Engineer: A tyrosine on a strand of the target sits among glutamates at this site. The target is a putative restriction endonuclease domain-containing protein from Pseudomonadota, and the binder is a nanobody, numbered sequentially along its chain.

Target: MQIAEYTQVSEEEYLALEARSPVRHEYVCGEVYAMTGASLRHNVIALNIAALLRAHLRGTPCRAFVSDAKLRIAKAGAYYYPDVMVTCDPRHLTVGSDDQVVEAPRVVIEVLSTSTEAVDRREKLIAYRGIPSLQEYVLVAQDEARIEIHRRHGDIGWEIVTLVPGDPVELGSLEFASDFSAIYEETGLVMGGVAG

Starting nanobody: EVQLVESGGGLVQPGGSLRLSCAASGFTSFEYYYIGWVRRAPGKGEELVAYIFTYTGSTWYADSVKGRFTISADISKNTAYLQMNSLRVEDTAVYYCARTLGPRGSRGGFGYWGQGTLVTVSS

This is the structural model for those sequences.
């Protein structure tokens, strides 16, 4: 592999880029990656999840963020934009006008685009599992009705649970439960997908 | 719709120079993507020649062209350029402008391609 002829981007340069750019970029150890837009189906799934979590978390010390909130993983030297994040850290309870970064998510949720991105997601999986606060990492397929939940199991590892239609969707770290169909509502992927 | 239009190809003798242009349209944020050049020689596959991320000025060159080719961009014109010096017969190819999302064409490869411009190097 040859990397010799380009200048790595500093964290400061990356943040300056993101402040000005109409296109979002992920950042990993000096390398910047442009993001493309998501499908309408991707958007609907993320919206369903965010709405369900918002309703559930109302009046609690936990808060959900969507889309444009940055996730910083200092240990991994990385910045990402997960589709949905939930934090229960007091530092994020008072959302200031200049606050754009989450560092202590309890739950991170990604709506998957295609199976061809699996290689890049392996790196994200490793980076996310290094976040001390993270209890659950959720992968939601958009091409089929399937949800994977990676749950922290103490200090010894992570459990992976695969859910299909008919299974309840539970995020124990948030005392959250939902019907599977609610997450895929109006996508055409589960029972009655008659919307739209 | 994103379009890339190449120009500047032609016939040149070994040791000569050419400057290729890639005019981009259909996106207003030219500087926030990687723009590169890919070439296809007769009977051969694709070779990534060079790319630039104009916001940072970061560039990359294939070993086969390093020191001879220079990529640049004019953000105000949404145009990338490939200055090709000390041309060799083996540089003969159709040159395509392409947009990529990450360094070295990672994360989706070359998403948009122009029609190509022919460069012929012969005595």
């Amino acid at each position: 592999m040859q990397i010799a002829e380009y200048t790595q981007v500093s964290e400061e340069e990356y943040l300056a880029l993101e402040a000005r750019s109409p296109v979002r970029h992920e950042y990993v150890c000096g390398e910047v990656y442009a993001m493309t837009g998501a499908s309408l189906r991707h958007n609907v799934i993320a919206l369903n999840i965010a709405a369900l979590l918002r309703a559930h978390l109302r009046g609690t010390p936990c808060r959900a963020f969507v889309s444009d909130a940055k996730l910083r993983i200092a240990k991994a030297g990385a910045y990402y934009y997960p589709d949905v994040m939930v934090t229960c850290d007091p530092r994020h309870l008072t959302v200031g006008s200049d606050d754009q970064v989450v560092e202590a998510p309890r739950v991170v949720i990604e709506v998957l685009s295609t199976s061809t991105e699996a290689v890049d997601r392996r790196e994200k999986l490793i980076a996310y599992r290094g976040i001390p606060s993270l209890q659950e990492y959720v992968l939601v397929a958009q091409d089929e009705a399937r949800i994977e939940i990676h749950r922290r199991h103490g200090d010894i590892g992570w459990e992976i649970v695969t859910l299909v239609p008919g299974d309840p969707v539970e995020l124990g770290s948030l005392e959250f439960a939902s019907d599977f169909s609610a997450i895929y509502e109006e996508t055409g992927l589960v029972m009655g997908g008659v919307a739209g | 719709e994103v379009q890339l239009v190449e120009s500047g190809g032609g016939l040149v003798q070994p040791g000569g120079s050419l400057r290729l242009s890639c005019a981009a349209s259909g996106f207003t944020s030219f500087e926030y993507y990687y723009i590169g050049w890919v070439r296809r020689a007769p009977g051969k596959g694709e070779e990534l020649v060079a790319y630039i991320f104009t916001y940072t000025g970061s560039t990359w060159y294939a070993d086969s062209v390093k020191g001879r080719f220079t990529i640049s961009a004019d953000i105000s014109k949404n145009t990338a350029y490939l200055q090709m010096n000390s041309l060799r017969v083996e540089d003969t190819a159709v040159y395509y402008c392409a947009r990529t999302l990450g360094p070295r064409g990672s994360r989706g490869g070359f998403g948009y391609w122009g029609q190509g411009t022919l460069v012929t190097v012969s005595s």

Analyst: Every structure and outcome here is a prediction, not a measurement. That tyrosine, Tyr33, meets the binder's CDR3, whose arginines pair with acidic target residues.

Engineer: I'm worried the first trial, T56S with S106T, might wreck binding. Should I be?

Analyst: Yes, binding is predicted to worsen, so the start remains our reference, the best design so far. CDR2's Thr56 only grazes target Val9, and CDR3's Ser106 grazes target Tyr33. The variant cannot be placed reliably, and such faint contacts don't explain the loss.

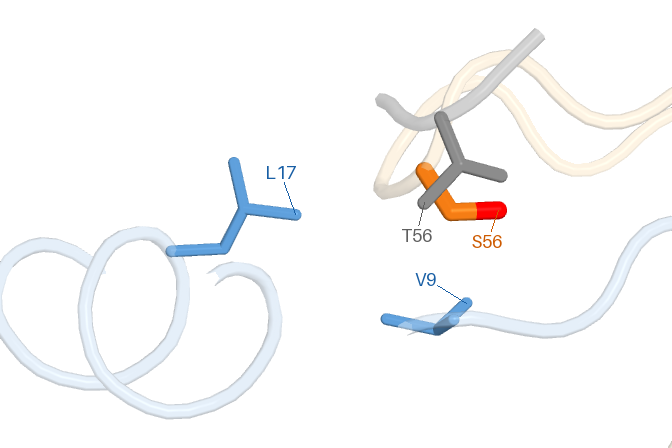
T56S is shown with the old side chain gray, the new one orange, and target Val9 and Leu17 blue. These views use one predicted model apiece and draw its polar contacts as dashes; the text counts only contacts that most of the models share.

Engineer: Classify S29A with F53Y: enhancing, neutral or detrimental?

Analyst: Strongly detrimental, by prediction. In the reference, CDR1's Ser29 rests against target Pro22, and CDR2's Phe53 against target Leu17 and Val32. An added hydroxyl may suit that greasy patch poorly, but the new pose is uncertain and either replacement could be responsible.

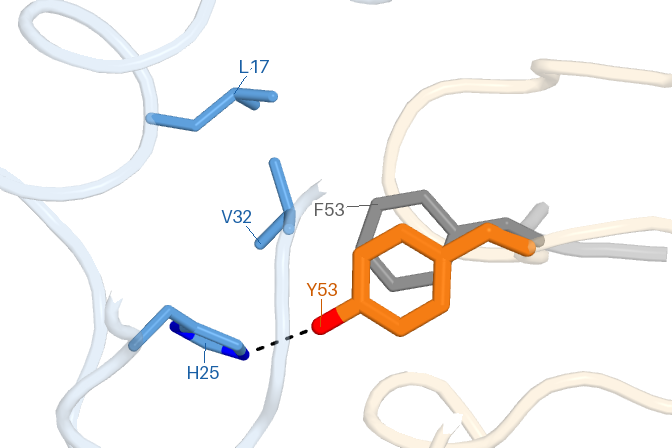
F53Y appears beside target Leu17, His25 and Val32.

Engineer: Tell me whether F53W with L101K affects binding.

Analyst: It seems to: predicted binding weakens sharply, leaving no trustworthy pose. CDR3's Leu101 normally pairs backbones with target Ala34 and lies against it and Thr36. Lysine brings charge there, while tryptophan may crowd the patch Phe53 occupies.

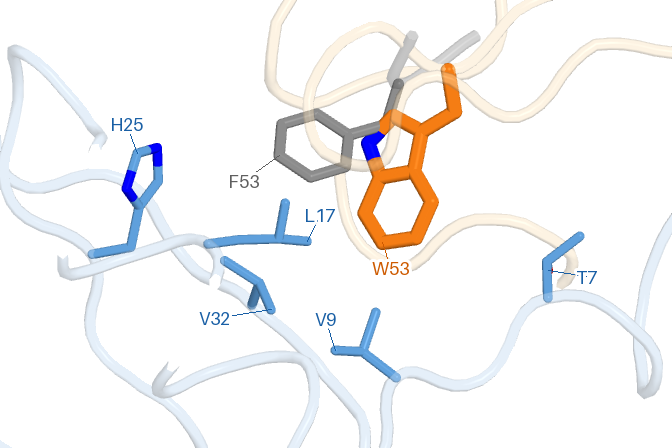
F53W appears among target Thr7, Val9, Leu17, His25 and Val32.

Engineer: Should I worry about Y51M with G108D?

Analyst: No, predicted binding improves, and this becomes the reference. CDR2's Tyr51 skims target Tyr6, whereas Met51 holds no lasting contact, nor does either residue at CDR3 position 108. Binder Phe53 also leaves target Leu17. The contacts don't account for the gain.

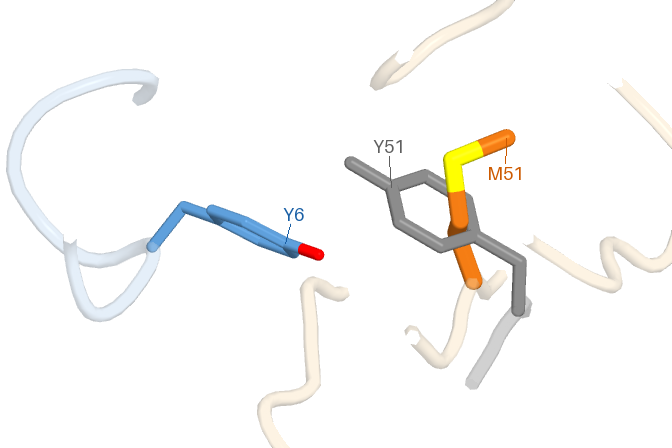
Y51M is shown near target Tyr6.

Engineer: How would you classify Y55V with G102M?

Analyst: Heavily detrimental to modelled affinity. CDR2's Tyr55 leans on target Leu17, and CDR3's Gly102 brushes target Val32 and Tyr33. Valine may lack reach, or methionine may lack room, but there is no dependable pose to check.

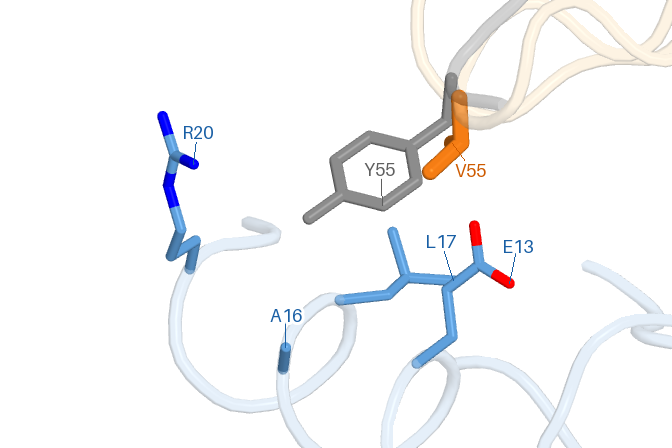
The Y55V variant is laid onto the earlier pose, near target Glu13, Ala16, Leu17 and Arg20.

Engineer: Does Y34W with L101M affect binding?

Analyst: It seems to: computed binding weakens. In CDR1, Trp34 keeps the hydrogen bond to target Val32's backbone but loses tyrosine's packing against target Tyr6. Met101 preserves leucine's contacts. The lost packing may matter, though binder Phe53 and Thr56 gain contacts.

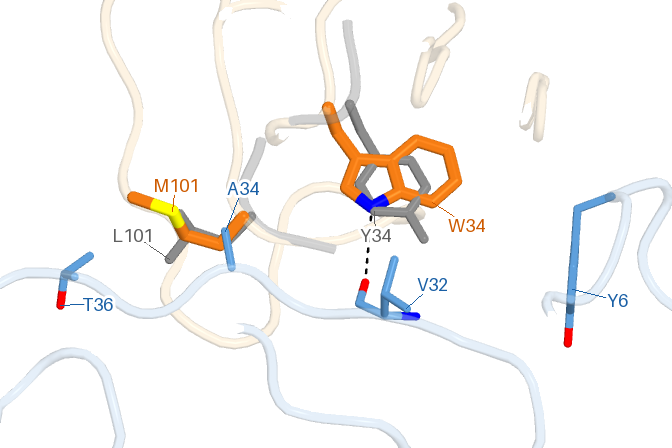
L101M and Y34W appear with target Tyr6, Val32, Ala34 and Thr36.

Engineer: Could Y32R with R104G wreck binding?

Analyst: Yes, it is predicted to worsen greatly. CDR1's Tyr32 nestles against target Leu17, Ser21, Pro22 and His25, and its backbone hydrogen-bonds to that histidine. CDR3's Arg104 touches target Ile3 and forms a salt bridge with target Glu31. The variant has no clear placement; losing the ring, the bridge or both could be why.

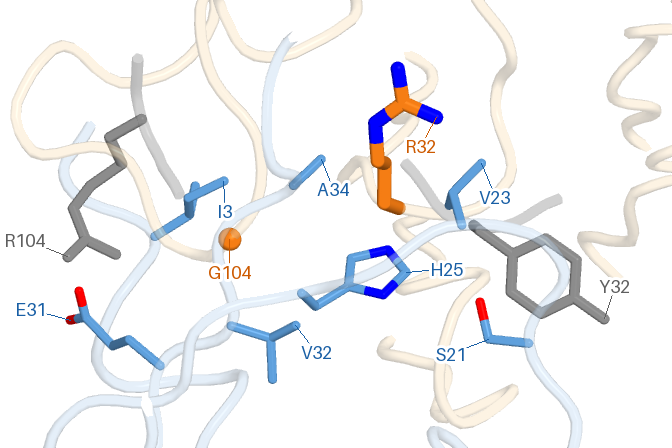
Y32R and R104G appear with target residues including Ile3, Ser21, His25 and Glu31.

Engineer: Is D108S alone enhancing, neutral or detrimental?

Analyst: Detrimental, as modelled. Binder Asp108 has no stable partner, while serine grazes target Tyr33 and contacts return elsewhere, so the contacts leave this unexplained. Still, the trial isolates a preference for aspartate over serine.

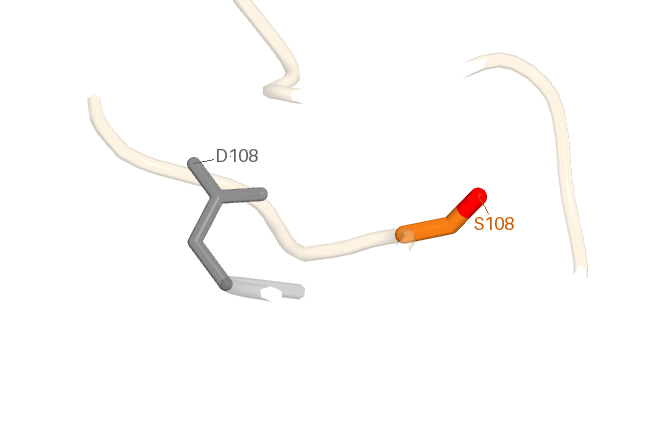
D108S is shown with the old binder laid onto the new pose and no target residue close enough to draw.

Engineer: Tell me whether R104L with R107K changes binding.

Analyst: It seems to: predicted binding weakens. Leu104 gives up target Ile3 and Glu31. Also in CDR3, Arg107 bridges target Glu26 and Glu123, whereas lysine bridges only Glu123, though it still lies against target Tyr33 and Val119. Lost charge pairing is the likely cost.

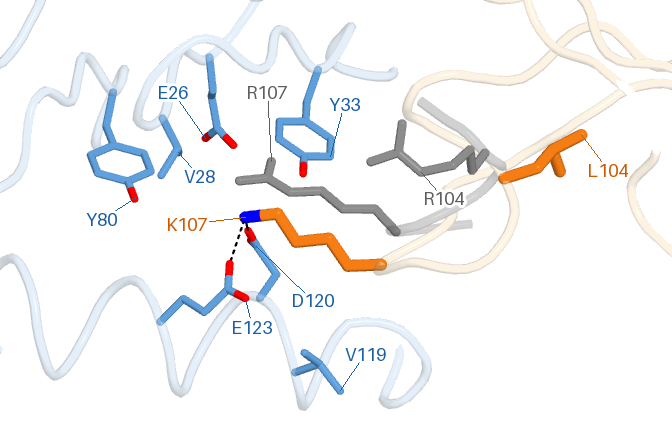
R107K and R104L appear with target residues including Glu26, Tyr33, Val119 and Glu123.

Engineer: I'm worried F53L might hurt binding. Should I be?

Analyst: No, it is expected to enhance it, and becomes the reference. Leucine touches target Val32 more lightly than phenylalanine does, but binder Tyr55 gains a hydrogen bond to target Leu17's backbone and packing against Ser21, while binder Thr56 meets target Val9. A smaller hydrophobic residue may let its neighbors settle closer.

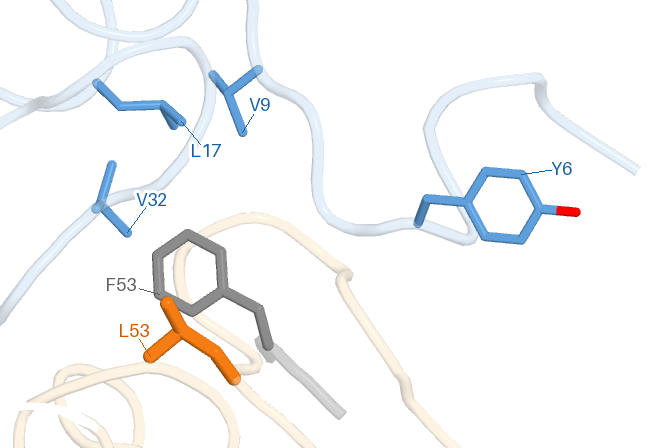
F53L appears among target Tyr6, Val9, Leu17 and Val32.

Engineer: Classify the effect of L101Y.

Analyst: Detrimental to predicted affinity. Tyrosine retains leucine's backbone pairing with target Ala34 and its packing against Ala34 and Thr36, so the contacts offer no clear cause.

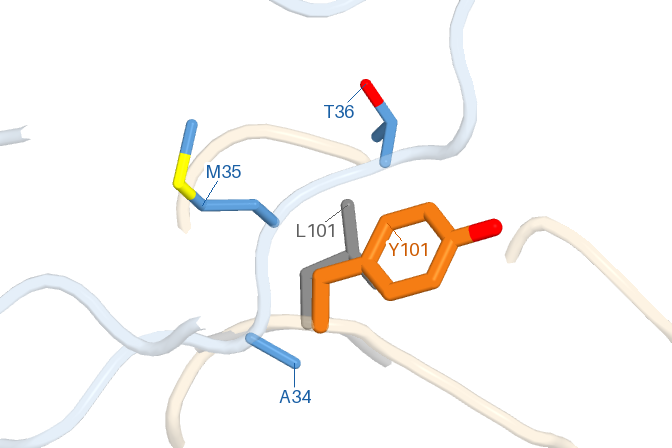
L101Y is shown beside target Ala34, Met35 and Thr36.

Engineer: Does T56S with G111D make a difference?

Analyst: It seems to: modelled binding improves, making this the reference. Thr56's packing against target Val9 and Val32 gives way to Ser56's glancing contact with Val9, Glu13 and Leu17. CDR3 position 111 has no regular partner before or after. Binder Tyr55 loses its bond to target Leu17 but meets Val32, and binder Asp108 reaches target Ser115. T56S also appeared in a losing pair, and neither replacement can take sole credit.

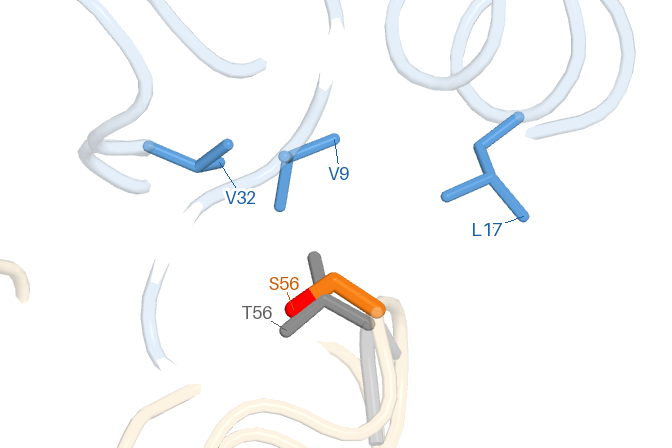
T56S appears with target Val9, Leu17 and Val32.

Engineer: Should S56P worry me?

Analyst: Yes, predicted binding falls steeply. Like serine, proline skims target Val9 and Glu13, but neighboring binder Tyr55 loses its hydrogen bonds to target Glu18. Proline's rigid backbone may distort CDR2, and new CDR1 contacts with target Leu17 and Arg20 apparently don't compensate.

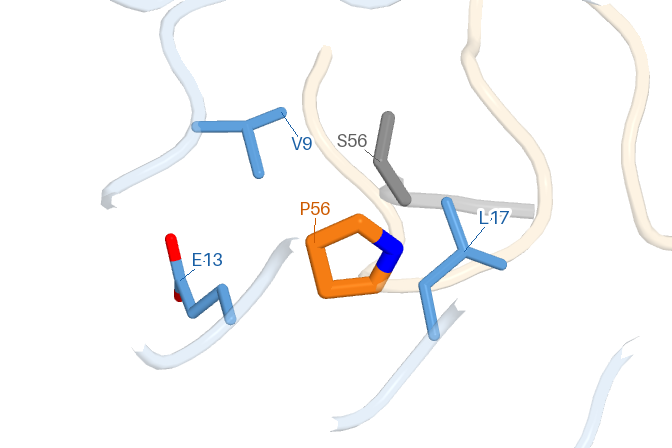
S56P is shown near target Val9, Glu13 and Leu17.

Engineer: Y32Q with P103L: enhancing, neutral or detrimental?

Analyst: Severely detrimental in the prediction. Of Tyr32's contacts, Gln32 keeps only target Val23. CDR3's Pro103 sits against target Glu31 and Tyr33, but Leu103 moves to Ala34 and Thr36. The binder shifts, and its Leu101 loses the backbone pairing. Either original residue may help hold the alignment.

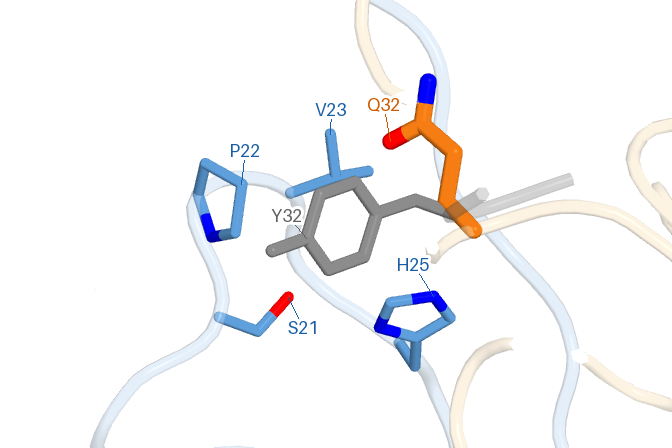
Y32Q appears beside target Ser21, Pro22, Val23 and His25.

Engineer: Tell me whether the binder replacement Y33F affects binding.

Analyst: It doesn't appear to in the prediction, so the reference stays. Either ring at this CDR1 position rests on target Val23 and Ala34, suggesting the hydroxyl is dispensable.

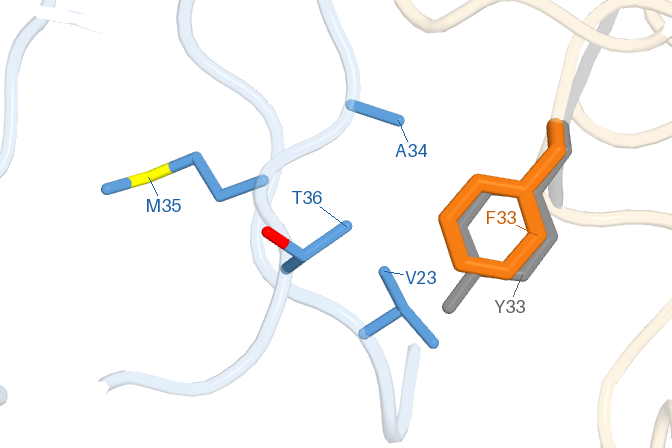
Y33F appears with target Val23, Ala34, Met35 and Thr36.

Engineer: Which design comes out best?

Analyst: The one carrying Y51M, F53L, T56S, G108D and G111D. It is predicted to bind far better than the start, with a confidently modelled interface.

Final nanobody: EVQLVESGGGLVQPGGSLRLSCAASGFTSFEYYYIGWVRRAPGKGEELVAMILTYSGSTWYADSVKGRFTISADISKNTAYLQMNSLRVEDTAVYYCARTLGPRGSRDGFDYWGQGTLVTVSS

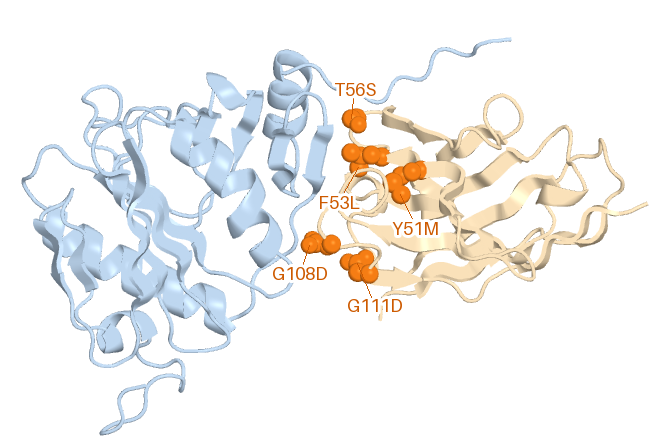
The final complex shows the target pale blue, the binder pale orange, and side chains that differ from the start as orange spheres.

Engineer: What does this target want from a binder?

Analyst: In CDR3, the predictions favor arginines at 104 and 107 facing target Glu31, Glu26 and Glu123, with Pro103 against target Tyr33 and Leu101 pairing backbones with target Ala34. Aspartate beats serine at 108, for unclear reasons.

In CDR1, they favor Tyr32 along target Ser21 to His25, either tyrosine or phenylalanine at 33, and Tyr34 bonding to target Val32's backbone. In CDR2, they favor a modest hydrophobic side chain, leucine, at 53, with Tyr55 reaching target Leu17 and Glu18.

They disfavor proline at binder position 56 and tyrosine at 101. Larger rings at 53, loss of the rings at 32 or 55, and removal of the arginines also look worth avoiding, though that evidence comes only from paired replacements.